Nanobody mutations at the interface with 6-carboxy-5,6,7,8-tetrahydropterin synthase

The target was a bacterial 6-carboxy-5,6,7,8-tetrahydropterin synthase.

Target sequence: MYVVSVQAHYDSAHFLRNYKGKCERLHGHRYVVELALARDELDENGLAFDFVDVKRHLREIADRLDHQNLNDLPPFTEIEPTAENQARYFYDELKRRLPEPMRSAMLYVRVWETPTQWAQYSERPLAF

Starting nanobody, numbered sequentially and not by an antibody scheme: QVQLQESGGGLVQAGGSLRLSCAAAGRNFRLELVGWFRQAPGKEREFVGTMSWSTGSTYYADSVKGRFIISRDNAKNTVYLQMNSLKPEDTAVYYCAAVALDLDEKRFLMYWGQGTQVTVSS

A model of the two together, with the target as the first chain:
């Protein structure tokens, strides 16, 4: 099985509506979003997927969030714009957007809020 | 760089009103979120409320909801906090905060004002 991944970055502002912890309820972050795809076979060029094509799909969704206040953008008008909810958002949008065989090959989406902190969404349990 | 300057603090009797202003100045920035925080002596800084600069949508802490109103003047890059029905427990240093896009670095940065004292006497 081959796994390929691509990343895109976006810079977004947000606040958490119901957070009761210490200060810093208003934030700006440079996020990195990662899409991973899994495939058992390669094409005639020895590729599982074309990185440029996969990254274009990811970039187009990331562009919706870039330089925006996430709290103004659906679904984050209704749910908290946490890294967890962003990872689910990207996954669901990619599942609607990606053509086959990319759609069926989706493994996970991971959102990095900082270089050392991430949240991930997948439809299936991932074995490590 | 963005600089935030609060004004309008002072002494007011309980039940009274006060309006704070926060002017944003600088080069090559775009405001995205603005907000107010406060810190009473010996306490941690607490959130008061926030407003989306682009939409005007507001969100308030439960302790001030219905009494405090955030508004803005787009032309002056200024956010306001109208504080009504003031209580002695509202006594604090009030801080303006903003998340602004730095158009040179193309990333959001958070900025704080120096604070303005509000004292509510009984």
């Amino acid at each position: 099985m081959y796994v390929v991944s691509v990343q895109a970055h976006y810079d977004s502002a947000h606040f958490l509506r119901n957070y009761k912890g210490k200060c810093e309820r208003l934030h700006g972050h440079r996020y990195v979003v990662e899409l991973a795809l899994a495939r058992d076979e390669l094409d005639e060029n020895g590729l599982a997927f074309d990185f440029v094509d996969v990254k274009r799909h990811l970039r187009e969704i990331a562009d919706r969030l870039d330089h925006q206040n996430l709290n103004d953008l659906p679904p984050f008008t209704e749910i908290e714009p946490t890294a967890e909810n962003q990872a689910r958002y990207f996954y669901d949008e990619l599942k609607r957007r990606l053509p086959e065989p990319m759609r069926s090959a989706m493994l996970y989406v991971r959102v990095w809020e900082t270089p050392t902190q991430w949240a991930q969404y997948s439809e299936r349990p991932l074995a490590f | 760089q963005v600089q935030l300057q609060e004004s309008g603090g002072g002494l007011v009797q309980a039940g009274g009103s006060l309006r704070l202003s926060c002017a944003a100045a600088g080069r090559n920035f775009r405001l995205e979120l603005v907000g107010w925080f406060r810190q009473a002596p010996g306490k941690e800084r607490e959130f008061v409320g926030t407003m989306s600069w682009s939409t005007g949508s507001t969100y308030y802490a439960d302790s001030v909801k219905g009494r405090f109103i955030i508004s803005r003047d787009n032309a002056k890059n200024t956010v306001y906090l109208q504080m009504n029905s003031l209580k002695p427990e509202d006594t604090a240093v009030y801080y303006c905060a903003a998340v602004a896009l730095d158009l040179d670095e193309k990333r959001f940065l958070m900025y704080w004002g120096q604070g303005t004292q509000v004292t509510v006497s009984s």

Every structure and binding outcome here was predicted by computer, and none was measured.

1. The first variant combined R30S and L33I in CDR1 with T55K in CDR2. The binder's Arg30 had hydrogen-bonded to the backbone of target His67, Leu33 had rested against target Ala13, His14, Phe15 and Asn69, and Thr55 had hydrogen-bonded to target Asp72. Binding-wise, the variant was predicted to be severely impaired. It could not be placed reliably on the target, so its contacts were unknown. Lost hydrogen bonds were a plausible cause, though no single mutation could be blamed.

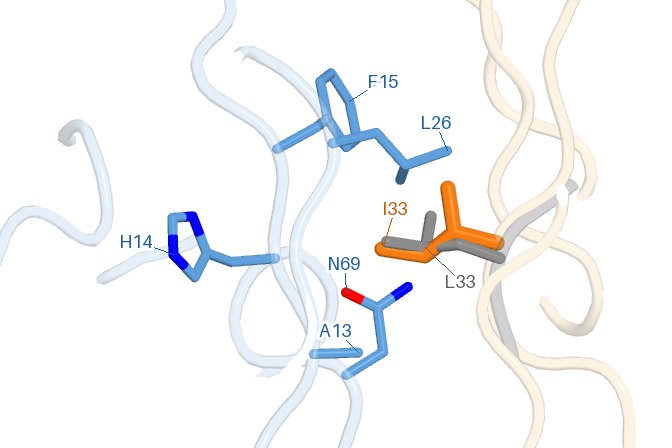
L33I is shown with the old side chain in gray, the new one in orange, and target Ala13, His14, Phe15, Leu26 and Asn69 in blue. Dashes in these pictures mark polar contacts in a single prediction; a bond that most other predictions lack is treated as absent in the text.

2. Next, again on the starting design, came L33N, S52P and M110Q. Leu33 had sat on the patch around target Phe15, Ser52 in CDR2 had hydrogen-bonded to target Asp72, and Met110 in CDR3 had leaned on target Leu26. The predicted outcome for engagement of the target was a large loss. No trustworthy complex emerged. Polar amides may have suited those nonpolar contacts poorly, and proline had no hydroxyl to offer the aspartate.

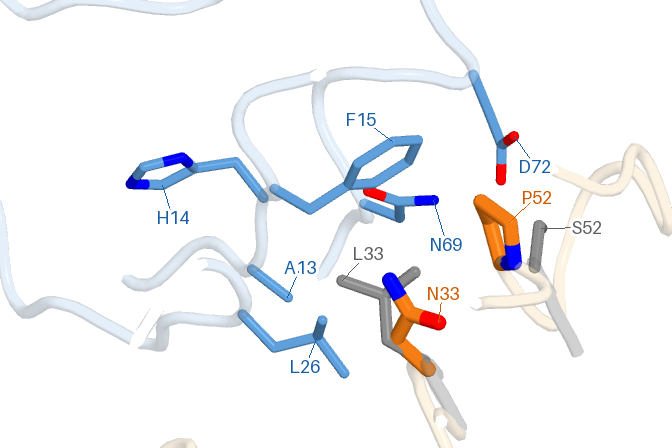
L33N and S52P are shown near target Phe15, Asn69 and Asp72, with the variant laid onto the earlier design's pose.

3. This variant paired S52Q with R107K. Ser52 had bonded to target Asp72, while Arg107 in CDR3 had only grazed the target's Asp11 and Arg30. In the prediction, the pair appeared to impair binding greatly. The binder's placement was uncertain. Since lysine kept the charge at a marginal contact, my suspicion fell on glutamine being too long for the serine's place, but the two were not tested apart.

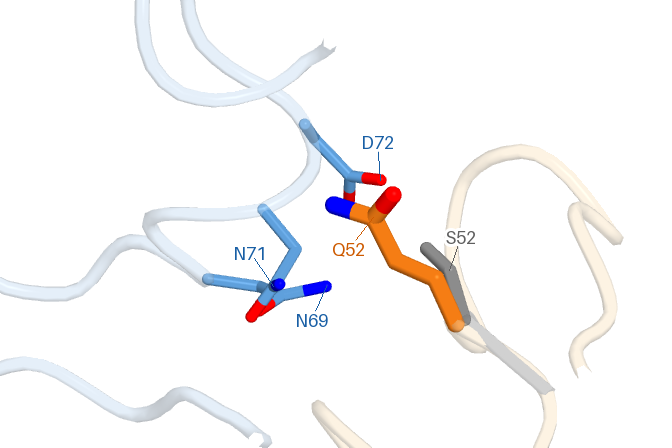
S52Q is shown near target Asn69, Asn71 and Asp72, with the variant laid onto the earlier design's pose.

4. L33I, T55R and K106P went in together. Leu33 had touched the target's Phe15 patch, Thr55 had bonded to target Asp72, and Lys106 in CDR3 had used its backbone to hydrogen-bond to target His67. Introducing them was expected to lower binding, so the starting design stayed. There was no dependable structure to inspect. Arginine may have been unable to reproduce threonine's close fit despite its attractive charge, and proline may have distorted the loop.

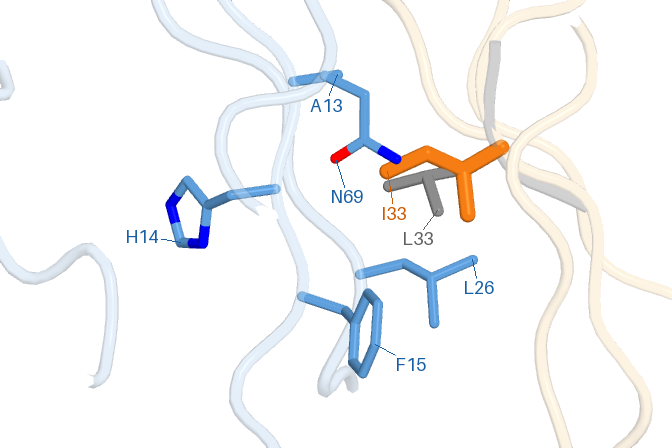
L33I is shown among target Ala13, His14, Phe15, Leu26 and Asn69.

5. Then came T50V and R107H. Thr50 in CDR2 had lain against target Phe15, and Arg107 had been at the fringe of the target's Asp11 and Arg30. The sequence containing both was predicted to bind more tightly, and it became the best design so far. Val50 reached target Leu26 as well as Phe15. His107 hydrogen-bonded to target Asp11 and settled against target Arg30, although the binder's Val99 lost touch with target Ala13. Trading a hydroxyl for a methyl probably suited the hydrophobic neighbors of position 50, but either mutation could have supplied the gain.

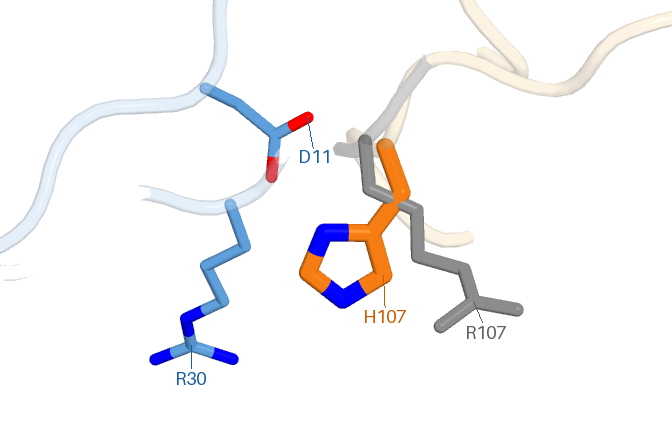
R107H is shown beside target Asp11 and Arg30.

6. On that background, the next variant carried V99Q and H107R. Val99 in CDR3 had contacted target Leu26 and His27, and His107 had engaged target Asp11 and Arg30. In terms of computed binding, this variant was impaired. Gln99 lay against target Ala13 and His29 and hydrogen-bonded to the backbone of His14, while Arg107 put its positive charge near target Arg30. The binder's Glu32 also let go of target Asn69, and its Phe47 left target Arg25. These indirect losses may have mattered as much as any charge repulsion.

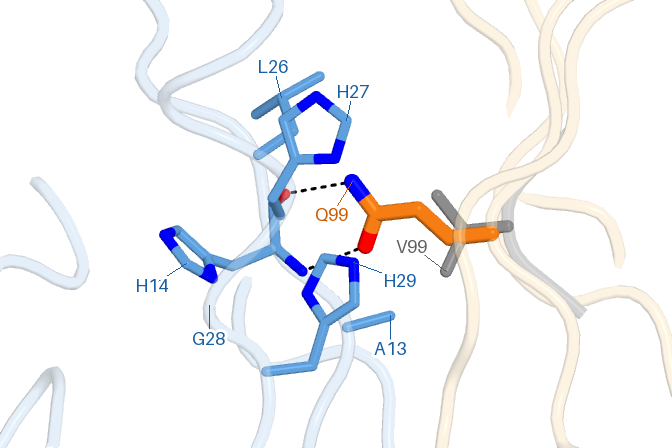
V99Q is shown with target Ala13, His14, Leu26, His27, Gly28 and His29.

7. V99Q was also tried with E32V. Val99 had touched target Leu26 and His27. Glu32 in CDR1 had contacted target Ala13 and Asn69 and bonded to the latter's backbone, but lay near the negative charge of target Asp72. The modelled outcome for engagement was an improvement, and both mutations were carried forward. Val32 stayed against target Asn69, and Gln99 kept the valine's contacts while adding a hydrogen bond to the backbone of target Leu26. The binder's Tyr59 lost its bond to target Asn18, and His107 loosened from target Asp11 and Arg30. Relief of repulsion and the new backbone bond plausibly outweighed those losses, although the glutamine's fit seemed to depend on its surroundings.

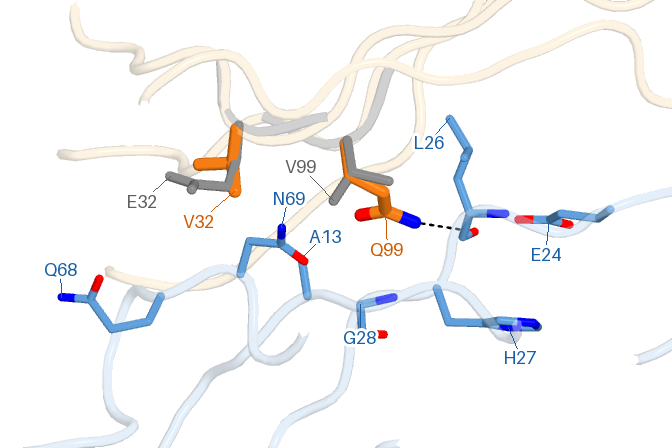
V99Q and E32V are shown with target residues including Ala13, Leu26, His27 and Asn69.

8. The next pair was Y59I and L101S. Tyr59 in CDR2 had lain against target Phe15 and Arg17 and hydrogen-bonded to the Arg17 backbone, and Leu101 in CDR3 had touched target His67. The pair appeared to weaken predicted binding. Ile59 kept only target Phe15, while Ser101 hydrogen-bonded to target Asp11 and His67. The whole binder shifted, and its Arg30 lost the bond to the His67 backbone. The serine's new bonds apparently did not compensate for the shift and the loss of tyrosine's reach.

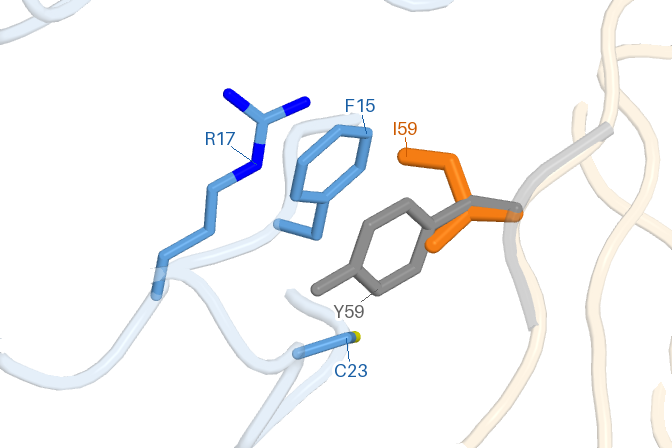
Y59I is shown with target Phe15, Arg17 and Cys23, with the old binder laid onto the new pose.

9. T55P was combined with A97L. Thr55 had both touched and hydrogen-bonded to target Asp72, while Ala97, at the base of CDR3, had just brushed target Leu26. Introducing these was predicted to lower binding sharply. No clear binding arrangement was found. Proline would have removed the hydroxyl and constrained CDR2, and leucine may have been too bulky for the alanine's space.

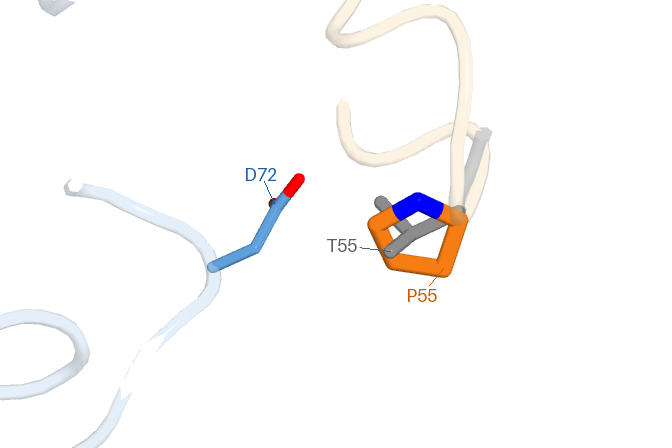
T55P is shown beside target Asp72, with the variant laid onto the earlier design's pose.

10. V50Y, S54Y and T55I all fell in CDR2. Val50 had nestled against target Phe15 and Leu26, and Ser54 and Thr55 had each bonded to target Asp72. This sequence was computed to bind far more loosely than the best design so far. Its contacts could not be assigned with confidence. The aromatic rings may have crowded the interface just as the aspartate lost small hydroxyl partners.

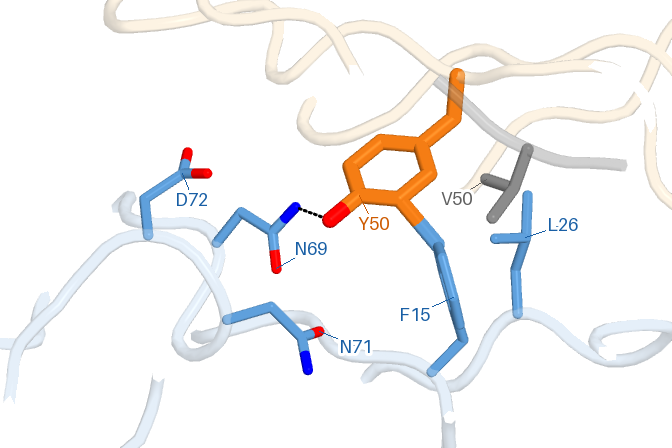
V50Y is shown with target Phe15, Leu26, Asn69, Asn71 and Asp72.

11. In CDR3, L101D went in with M110R. Leu101 had rested on target His67, and Met110 on target Glu24 and Leu26. As for binding, the variant was predicted to be badly impaired. The modelled complex was too uncertain to read. Placing charges where nonpolar side chains had met the target may have been costly, and Asp101 might also have been repelled by target Asp11.

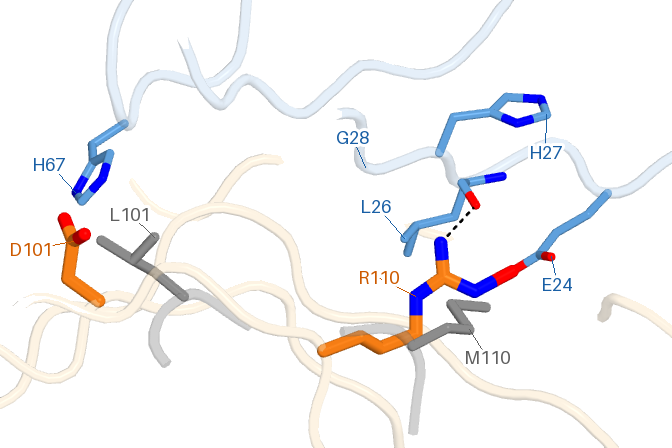
M110R and L101D are shown with target Glu24, Leu26, His27, Gly28 and His67.

12. Another CDR3 variant carried D104E, H107R and L109H. Neither Asp104 nor Leu109 had made lasting contact with the target, and His107 by then only skimmed target Asp11 and Arg30. The predicted outcome for engagement was a gain, making this the best design so far. Glu104 and His109 likewise found no stable partner. Arg107 lay against target Arg30 despite their like charges, and the binder's Ser54 lost its bond to target Asp72. Arginines can stack, and the loop's shape may have changed, but the contacts did not really explain the gain.

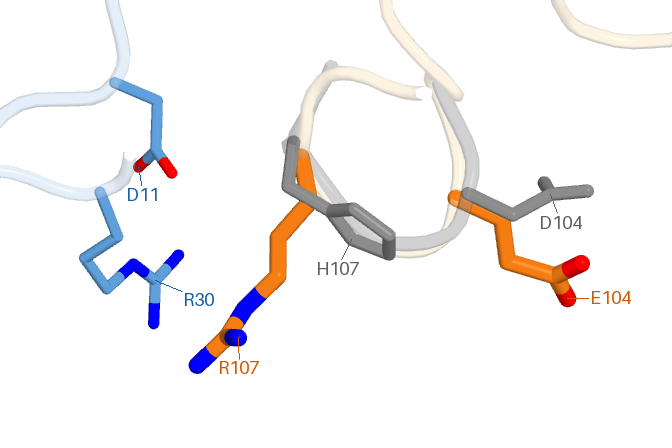
H107R and D104E are shown with target Asp11 and Arg30.

13. With those mutations retained, L33I was paired with E105W. Leu33 had contacted target Ala13, His14, Phe15 and Asn69, and Glu105 in CDR3 had scarcely reached target Arg30. The pair appeared, in the computation, to impair binding. Ile33 kept the leucine's contacts and added target Leu26, while Trp105 had no consistent partner. The binder's Ser54 regained target Asp72, and Gln99 touched target Ala13. These contacts gave no reason for a loss, though removing a negative charge near target Arg30 might have contributed.

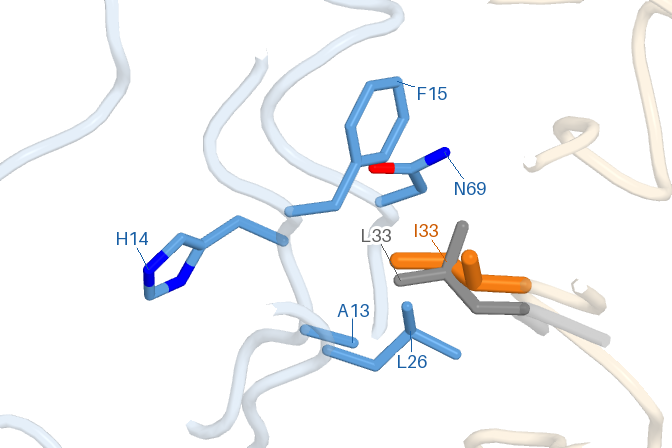
L33I is shown against target Ala13, His14, Phe15, Leu26 and Asn69.

14. L33I was then paired with M110P. Leu33 had occupied the same patch around target Phe15, and Met110 had touched target Leu26. Introducing both was expected to leave binding about as it was, and neither was kept. Ile33 again reached target Leu26, while Pro110 made no sustained contact. The binder's Ser52 gained a bond to target Asn69, and Gln99 touched target Ala13. Either the methionine's contact was dispensable, or the additions may have offset its loss.

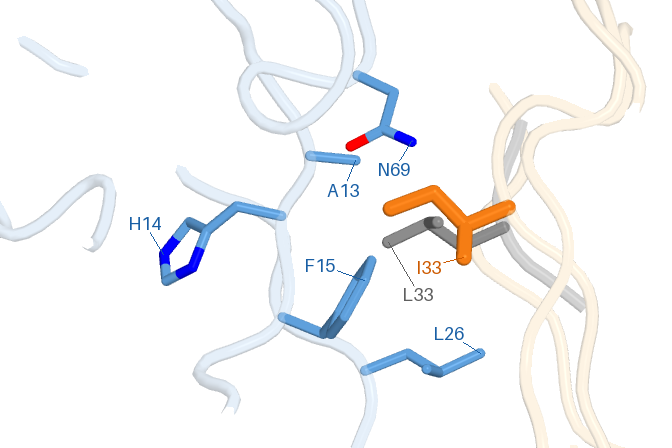
L33I is shown alongside target Ala13, His14, Phe15, Leu26 and Asn69.

15. Y59V came with F108M. Tyr59 had engaged target Phe15 and Arg17, and Phe108 in CDR3 had spread across target Asp11, Ser12, Ala13, Gly28 and His67. The sequence containing both was predicted to bind much more loosely. Val59 touched only target Phe15, giving up Arg17 and its backbone bond. Met108 lost target Gly28 but kept the other contacts and bonded through its backbone to target Asp11. Gains elsewhere, including Ser54's bond to target Asp72, were not enough. The loss at Arg17 echoed Y59I and suggested that the tyrosine mattered, though the missing ring at 108 could have shared the blame.

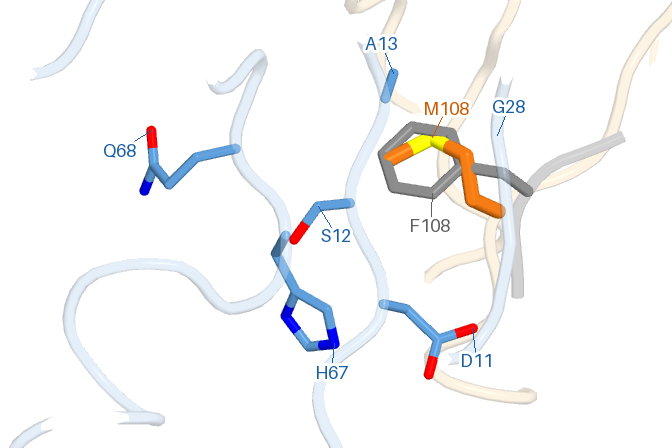
F108M is shown with target Asp11, Ser12, Ala13, Gly28, His67 and Gln68.

The best design overall was variant 12, which differed from the start by E32V, T50V, V99Q, D104E and L109H, with position 107 back at arginine. It was predicted to bind far better than the starting nanobody, and its interface was modelled with moderate confidence.

Final sequence: QVQLQESGGGLVQAGGSLRLSCAAAGRNFRLVLVGWFRQAPGKEREFVGVMSWSTGSTYYADSVKGRFIISRDNAKNTVYLQMNSLKPEDTAVYYCAAQALDLEEKRFHMYWGQGTQVTVSS

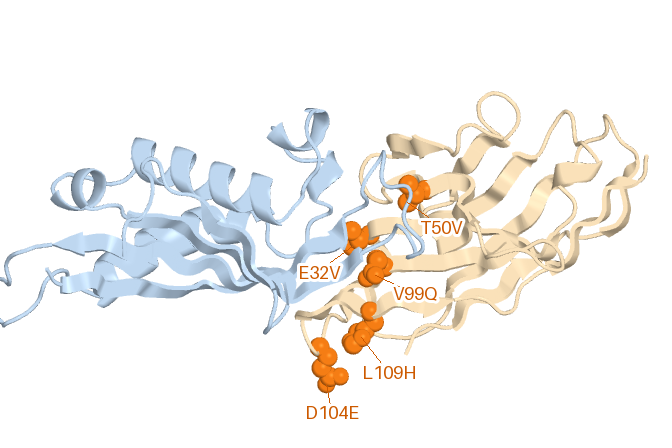
The final complex is shown with the target in pale blue, the binder in pale orange, and the side chains that differ from the start as orange spheres.

So what did this target want from a binder? Mutations always came in groups, so the preferences at single positions remained inferences. The predictions favored nonpolar cover for target Phe15 and Leu26, supplied by the binder's Leu33, Val50, Met110 and framework Phe37. They favored aromatics at binder positions 59 and 108, with tyrosine reaching the backbone of target Arg17 and phenylalanine lying across target Asp11 to Ala13 and His67. Near target Asp72, they favored the small hydroxyl side chains of Ser52 and Thr55. An uncharged Val32 did well together with a Gln99 that bonded to the backbone of target Leu26, while the binder's Arg30 and Leu101 held target His67.

The predictions argued against combinations that put long side chains or proline at binder positions 52 and 55, bulky rings at 50 and 54, shorter aliphatic residues at 59, or polar or charged residues at 101. Positions 33, 107 and 110 gave mixed results depending on the accompanying mutations, and added contacts alone were no guarantee of better predicted binding.